# Designing a minibinder against a RidA family protein

The target is a RidA family protein from Eubacteriales: MGRFEYLEGEVPDIPCAAAVKTSTHVYVSGTAVFQDEQGNVISDVKDQTCKCLNKIEQILSKWDLTRKDIVMVTVFVRGKENFMGMNEAYRGFFGDVFPSRTACVSDLGHPDMLVEISCVACL

The starting binder is: MELSKKIREIALEVIEKYAKLKNAAGMQYAVVYAYEAGASPEELQAVRELVKKVAKEKGLKADSYMSF

Folding the sequences together gives this model.
Amino acid sequence: MGRFEYLEGEVPDIPCAAAVKTSTHVYVSGTAVFQDEQGNVISDVKDQTCKCLNKIEQILSKWDLTRKDIVMVTVFVRGKENFMGMNEAYRGFFGDVFPSRTACVSDLGHPDMLVEISCVACL
Amino acid sequence: MELSKKIREIALEVIEKYAKLKNAAGMQYAVVYAYEAGASPEELQAVRELVKKVAKEKGLKADSYMSF
Repeated sequence: MGRFEYLEGEVPDIPCAAAVKTSTHVYVSGTAVFQDEQGNVISDVKDQTCKCLNKIEQILSKWDLTRKDIVMVTVFVRGKENFMGMNEAYRGFFGDVFPSRTACVSDLGHPDMLVEISCVACL
Repeated sequence: MELSKKIREIALEVIEKYAKLKNAAGMQYAVVYAYEAGASPEELQAVRELVKKVAKEKGLKADSYMSF
């Protein structure tokens, strides 16, 4: 048995796992959700943020972890004008107790992404 | 569809690859690579529509997330 457990990334040619579990932590790669169920671009950063955080929690559930187990979050937003909308959705997701966080303005890997989020969760 | 030859070739190569693999998330890289190649906003919209069309033809769900 190797030291780490890997959740495969969605795209075979992209060189990252979706998540890696160690004996103490789970590391979730930068995750983005920018299309709805109909395949239409989501233009609202709040909606992208909500869907992204929910997807991260779904990934963590593979190891019976929830948002309460997240200890560090890294957030990138496209354009400083999107910071407030991201924070609104982020606050709604975590409620009263927040993990540590780094949040930055940056270009993102897909032109329709407004937000990209990674996290570290503690077993 | 108003695509330059360059952008069309880039987009179709990626779309065909991931359509064969039944991987809707991978097809989103057609948009990424078109964007990197300098596609205009109109060209990017055309590529988005092509991805959506091909995914639908293949019966693939479009609501995918991406890891980076």

Every structure and binding outcome here is a computed prediction, not a measurement.

## Trial 1

If the binder carried threonine in place of Gly26 and lysine in place of Gln28, would binding get stronger?

Result: No, it is predicted to weaken sharply. Gln28, in the binder's second helix, rests against target Phe34 and hydrogen-bonds to target Gln35 and His110. The variant has no reliable placement, perhaps because lysine disrupts those contacts or threonine crowds target Val11. The starting binder remains the parent sequence, which only an improvement replaces.

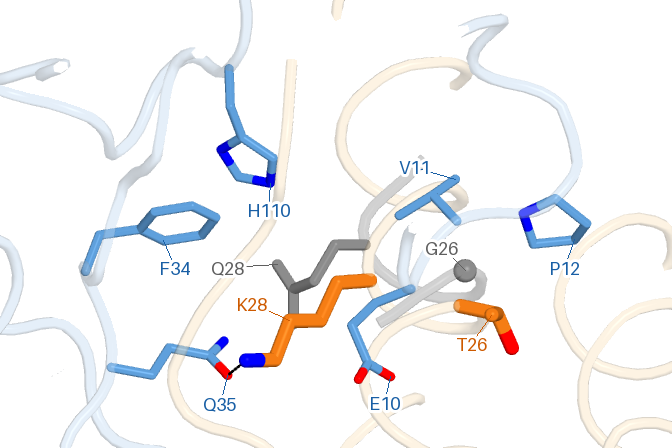
Lysine in place of Gln28 and threonine in place of Gly26 near target Val11, Phe34 and His110, with old side chains gray, new ones orange and target residues blue. Dashes in these pictures mark polar contacts in a single prediction; the description keeps to bonds found in a majority of the models.

## Trial 2

Do alanine in place of Val32, aspartate in place of Tyr65 and histidine in place of Ser67 make the binder less effective?

Result: No, it is predicted to be more effective, and becomes the parent sequence. In the binder's tail, Ser67 only grazes the target, whereas His67 lies against target Ala18 and hydrogen-bonds to target Gly30 and Thr31. Asp65 trades tyrosine's broad packing for a salt bridge with target Lys55, despite the target's negative Glu10 nearby. Binder Ala32 still touches target His110. No substitution can be credited alone.

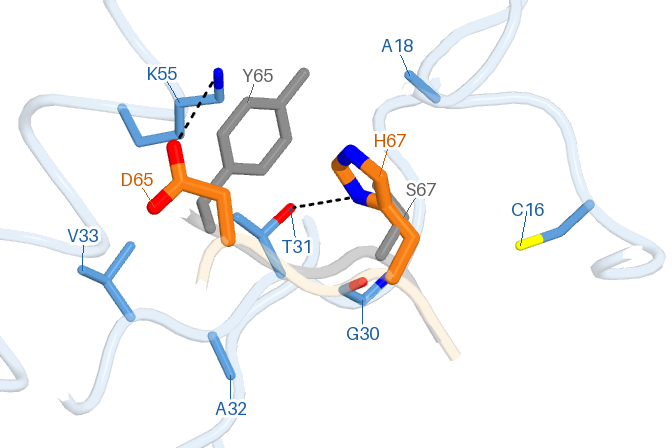
Histidine in place of Ser67 and aspartate in place of Tyr65, near target Thr31 and Lys55.

## Trial 3

Would leucine in place of Arg48 and tyrosine in place of Phe68 tighten or loosen the binder's grip?

Result: Loosen it greatly, in the prediction, leaving no convincing complex. Leucine cannot keep Arg48's salt bridge from the third helix to target Asp112. Tyrosine's hydroxyl may also fit poorly where Phe68 meets target Gly109, Met113 and Glu116.

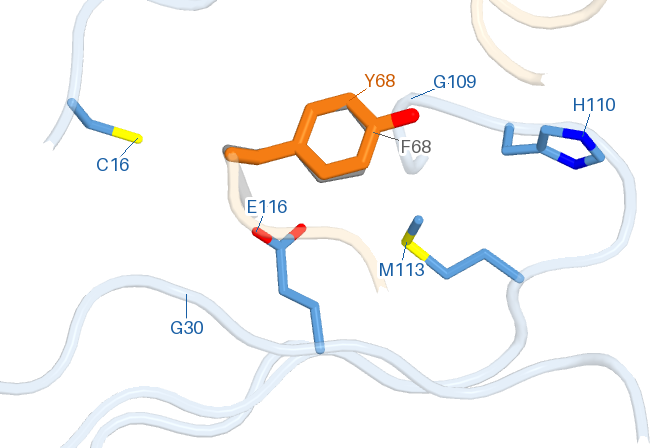
Tyrosine in place of Phe68, near target Gly109, Met113 and Glu116.

## Trial 4

Suppose the binder had leucine in place of both Gly26 and Met66. What would happen to binding?

Result: It is expected to weaken severely, with no dependable docking. Branched leucine may fit target Phe34 and His110 less well than flexible methionine, or position 26 may again lack room.

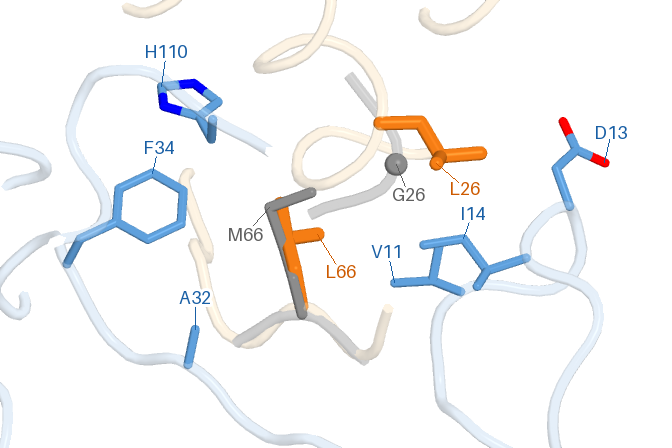
Leucine in place of Met66 and Gly26, near target Val11, Phe34 and His110.

## Trial 5

Are phenylalanine in place of Leu44 and asparagine in place of Asp63 likely to harm binding?

Result: Yes, they are predicted to be harmful. Binder Asn63 replaces a like-charge encounter with target Glu10 with a hydrogen bond, while Phe44 keeps leucine's contact with target Pro111. These contacts do not explain the decline.

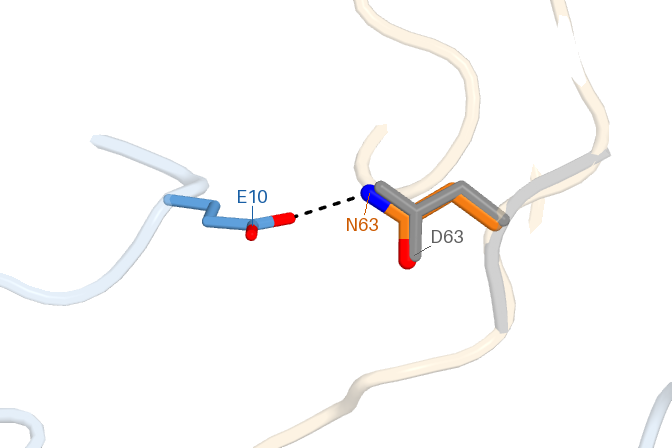
Asparagine in place of Asp63, near target Glu10.

## Trial 6

Up, down or flat: how do histidine in place of Lys17 and phenylalanine in place of Leu21 affect binding?

Result: Predicted binding goes down. In the binder's first helix, Lys17's salt bridge with target Asp13 becomes a hydrogen bond, and Phe21 finds no lasting contact. Lost charge attraction is a plausible cause.

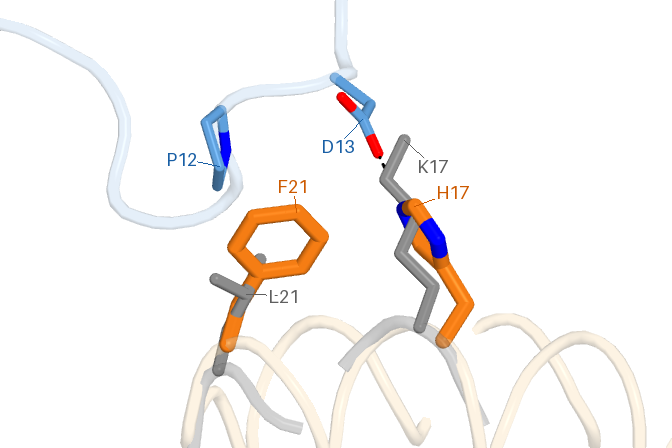
Histidine in place of Lys17 and phenylalanine in place of Leu21, near target Pro12 and Asp13.

## Trial 7

If the binder carried lysine in place of Glu2, isoleucine in place of Ser64 and serine in place of His67, would binding strengthen?

Result: No, modelled binding is far weaker, and the binder's placement is uncertain. Isoleucine has no hydroxyl where Ser64 hydrogen-bonds to the backbone of target Phe34 and Gln35, and serine lacks His67's reach. Binder Glu2 has no stable contact to lose.

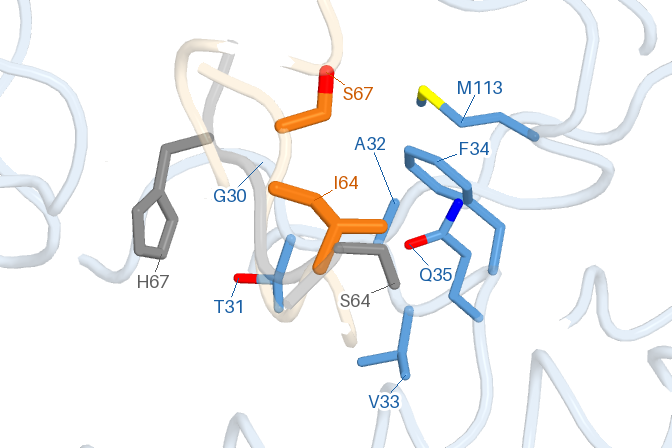
Serine in place of His67 and isoleucine in place of Ser64, near target Thr31, Phe34 and Gln35.

## Trial 8

Do threonine in place of Arg48 and histidine in place of Ala62 make the binder less effective?

Result: Yes, it is predicted to be far less effective, with no clear binding arrangement. Threonine cannot form the salt bridge to target Asp112, and histidine may crowd the target loop from Gln35 to Gly39.

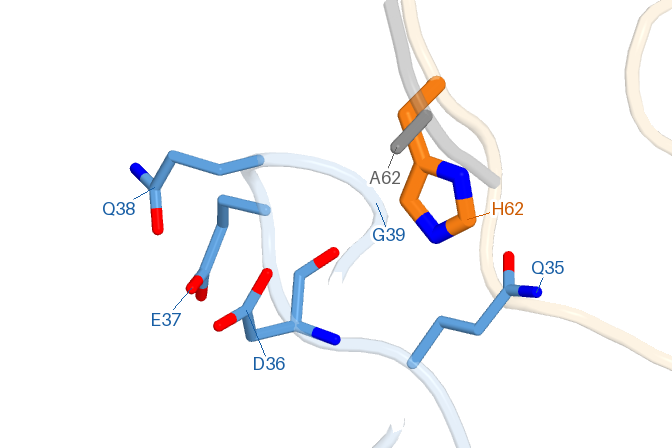
Histidine in place of Ala62, near target Gln35 through Gly39.

## Trial 9

Would asparagine in place of Tyr33 and serine in place of Tyr35 tighten or loosen the binder's grip?

Result: Neither, the prediction suggests. Tyr33 only brushes target Ile14. Ser35 keeps contact with target Pro111 but loses tyrosine's hydrogen bonds to target Arg78 and Asp107. Those may be dispensable, or offset by new ones from binder Tyr18 and Gln28.

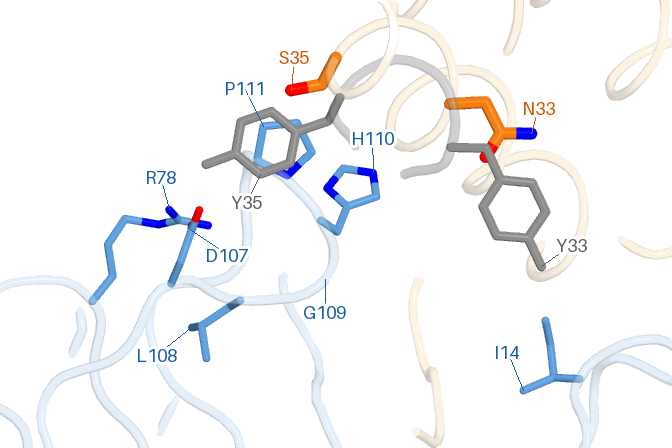
Serine in place of Tyr35 and asparagine in place of Tyr33, near target Ile14, Arg78 and Asp107.

## Trial 10

Suppose the binder had glycine in place of Ala32, aspartate in place of Tyr35 and serine in place of His67. What would happen?

Result: Computed binding falls steeply. Gly32 hardly reaches target His110, and Ser67 loses histidine's hydrogen bonds to target Gly30 and Thr31. Glycine may also destabilize the helix, while aspartate could repel target Asp107.

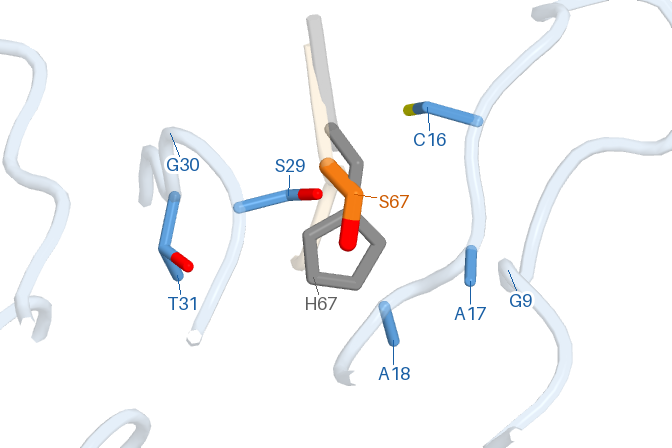
Serine in place of His67, near target Ala18, Gly30 and Thr31.

## Trial 11

Are glutamine in place of Val31, tyrosine in place of Ala62 and leucine in place of Phe68 likely to harm binding?

Result: Yes, the predicted harm is large. Binder Gln31 gains hydrogen bonds to target His110 and Asp112, and Tyr62 lies along target Glu37 to Gly39. Leu68, however, loses the backbone hydrogen bond to target Gly30 and contact with target Glu116, which may outweigh those gains.

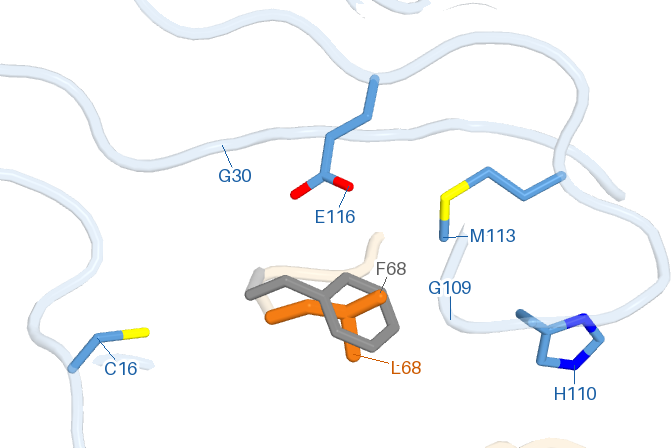
Leucine in place of Phe68, near target Gly30, Met113 and Glu116.

## Trial 12

Up, down or flat: how do serine in place of Gln28, alanine in place of Ser64 and tyrosine in place of Asp65 affect binding?

Result: Flat, as modelled. The binder loses Gln28's packing against target Phe34, Ser64's hydrogen bonds and Asp65's salt bridge. New contacts may compensate: Tyr65 leans on target Glu10, and binder Lys52 hydrogen-bonds to target Asn40.

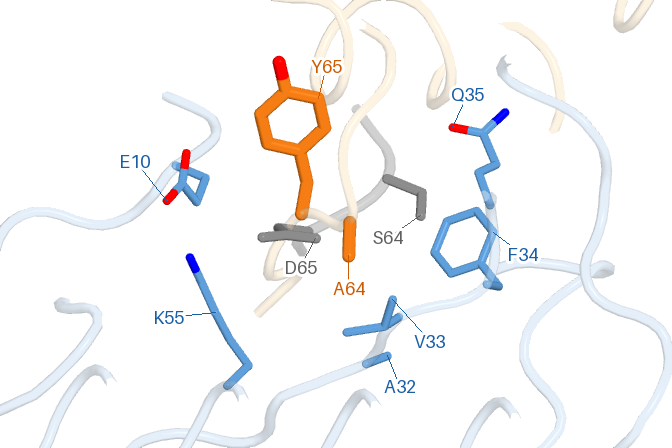
Tyrosine in place of Asp65 and alanine in place of Ser64, near target Glu10, Phe34 and Lys55.

## Trial 13

If the binder carried isoleucine in place of Val14 and proline in place of Ala62, would binding get stronger?

Result: Yes, predicted binding strengthens, and both substitutions join the parent sequence. Pro62 settles against target Gln38 and Gly39, which alanine only skims, and its ring may stiffen the tail. Position 14 makes no steady target contact either way, though an indirect contribution is possible.

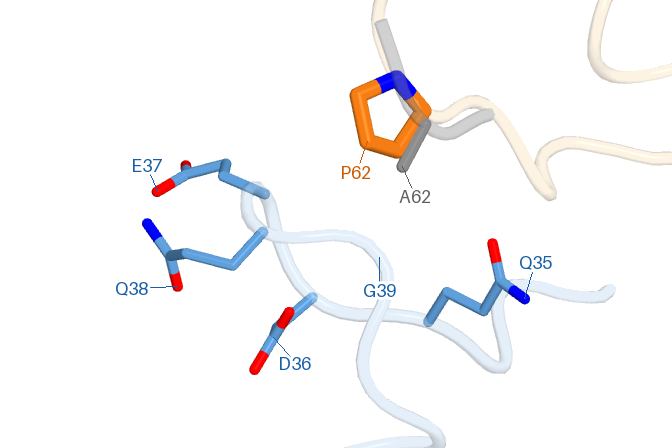
Proline in place of Ala62, near target Gln38 and Gly39.

## Trial 14

Do lysine in place of Glu13, aspartate in place of Gln28 and lysine in place of Asp63 make the binder less effective?

Result: Yes, it is computed to be less effective. Lys63 gains a salt bridge with target Glu10, and binder position 13 stays off the interface. Asp28 hydrogen-bonds to target Gln35 and His110 but loses packing against target Phe34, and its charge may suit this site poorly.

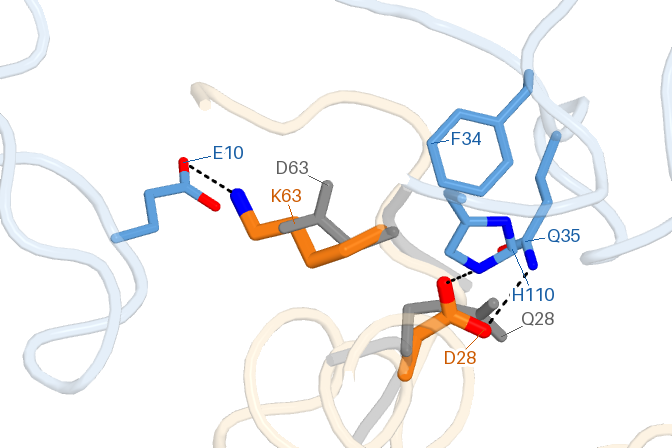
Aspartate in place of Gln28 and lysine in place of Asp63, near target Glu10, Phe34 and His110.

## Trial 15

Would lysine in place of each of Glu2, Tyr33 and Asp63 tighten or loosen the binder's grip?

Result: Tighten it, in the prediction, so all three enter the parent sequence. Lys63 turns repulsion from target Glu10 into a salt bridge, although target Lys55 is close. The other new lysines make no lasting target contact. The bridge plausibly helps, but trial 14 shows it does not guarantee a gain.

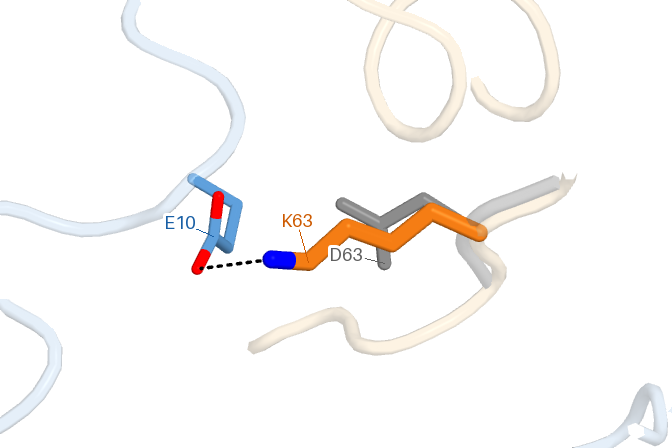
Lysine in place of Asp63, near target Glu10.

## Trial 16

Suppose the binder had aspartate in place of both Tyr35 and Ser64, and tyrosine in place of Asp65. What would happen?

Result: Binding is expected to weaken greatly. Asp35 loses the hydrogen bonds to target Arg78 and Asp107, Asp64 loses those to the target backbone, and Tyr65 gives up the salt bridge with target Lys55. Both new aspartates may be unwelcome near acidic target loops.

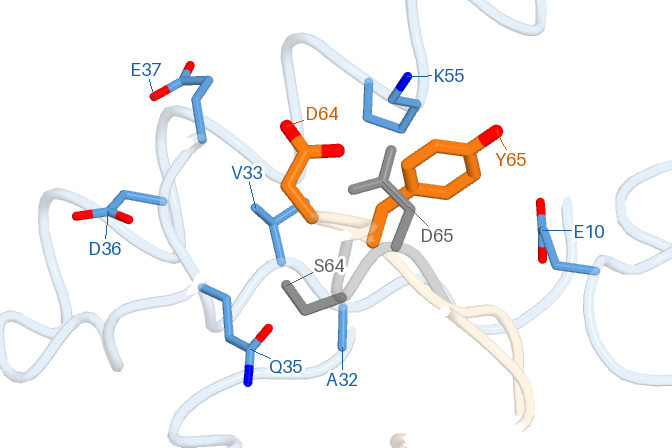
Aspartate in place of Ser64 and tyrosine in place of Asp65, near target Gln35, Asp36 and Lys55.

## Trial 17

Are valine in place of both Tyr18 and Ala25, and methionine in place of Ser64, likely to harm binding?

Result: Yes, severe harm is predicted, and no trustworthy complex emerges. Binder Tyr18 covers target Val11 to Asp13 and hydrogen-bonds to the latter, a role valine probably cannot fill. Added bulk at binder positions 25 and 64 may also interfere.

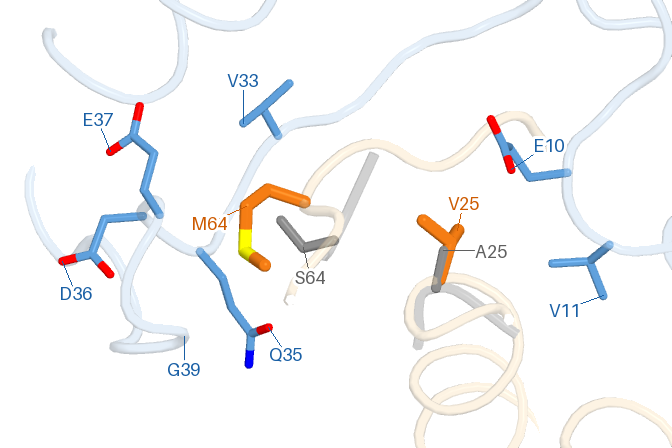
Methionine in place of Ser64 and valine in place of Ala25, near target Glu10, Val11 and Gln35.

## Trial 18

Up, down or flat: how do alanine in place of Pro62 and tyrosine in place of Asp65 affect binding?

Result: Predicted binding goes far down. Binder Ala62 loses proline's packing against target Gln38 and Gly39, while Tyr65 exchanges the salt bridge for hydrogen bonds to target Glu10 and Lys55. Binder Ser64 also lets go of target Phe34, suggesting a less well seated tail.

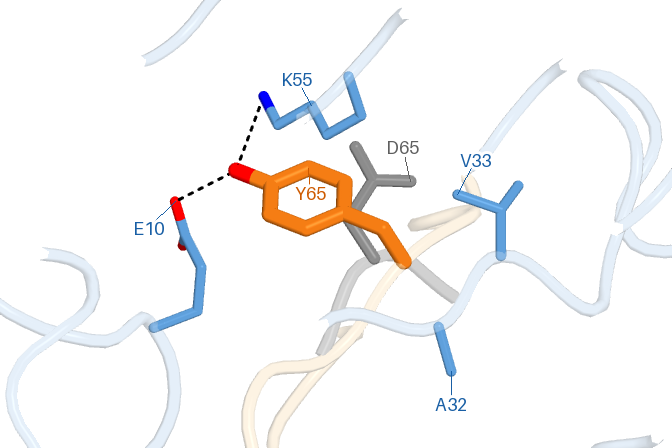
Tyrosine in place of Asp65, near target Glu10, Val33 and Lys55.

## What this target wants

The best design combines the substitutions of trials 2, 13 and 15. Its interface is confidently modelled, and it is predicted to bind far better than the start.

Its sequence is: MKLSKKIREIALEIIEKYAKLKNAAGMQYAVAKAYEAGASPEELQAVRELVKKVAKEKGLKPKSDMHF

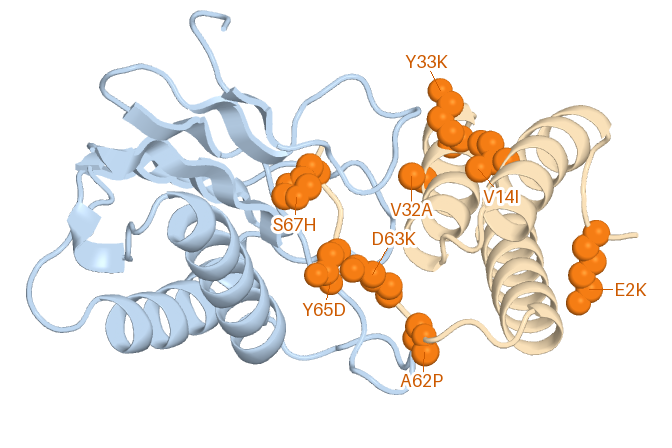
The final complex, with the target pale blue, the binder pale orange and side chains that differ from the start as orange spheres.

The predictions favor a closely fitted binder tail: rigid Pro62 against target Gln38 and Gly39, positive Lys63 facing target Glu10, a small neutral residue at 64, negative Asp65 facing target Lys55, and His67 hydrogen-bonding to target Thr31. The binder's hydrophobic Met66 and Phe68 add packing and backbone hydrogen bonds.

On the binder's helices, they favor Lys17 and Arg48 opposite target Asp13 and Asp112, aromatic Tyr18 along target Val11 to Asp13, and a neutral polar residue at 28. Binder Tyr33 and Tyr35 appear more replaceable.

They disfavor bulk at binder positions 26 and 64, charge at 28, aspartate at 35 or 64, and replacing Arg48, His67 or Phe68. Because every trial combines substitutions, each of these preferences remains an inference.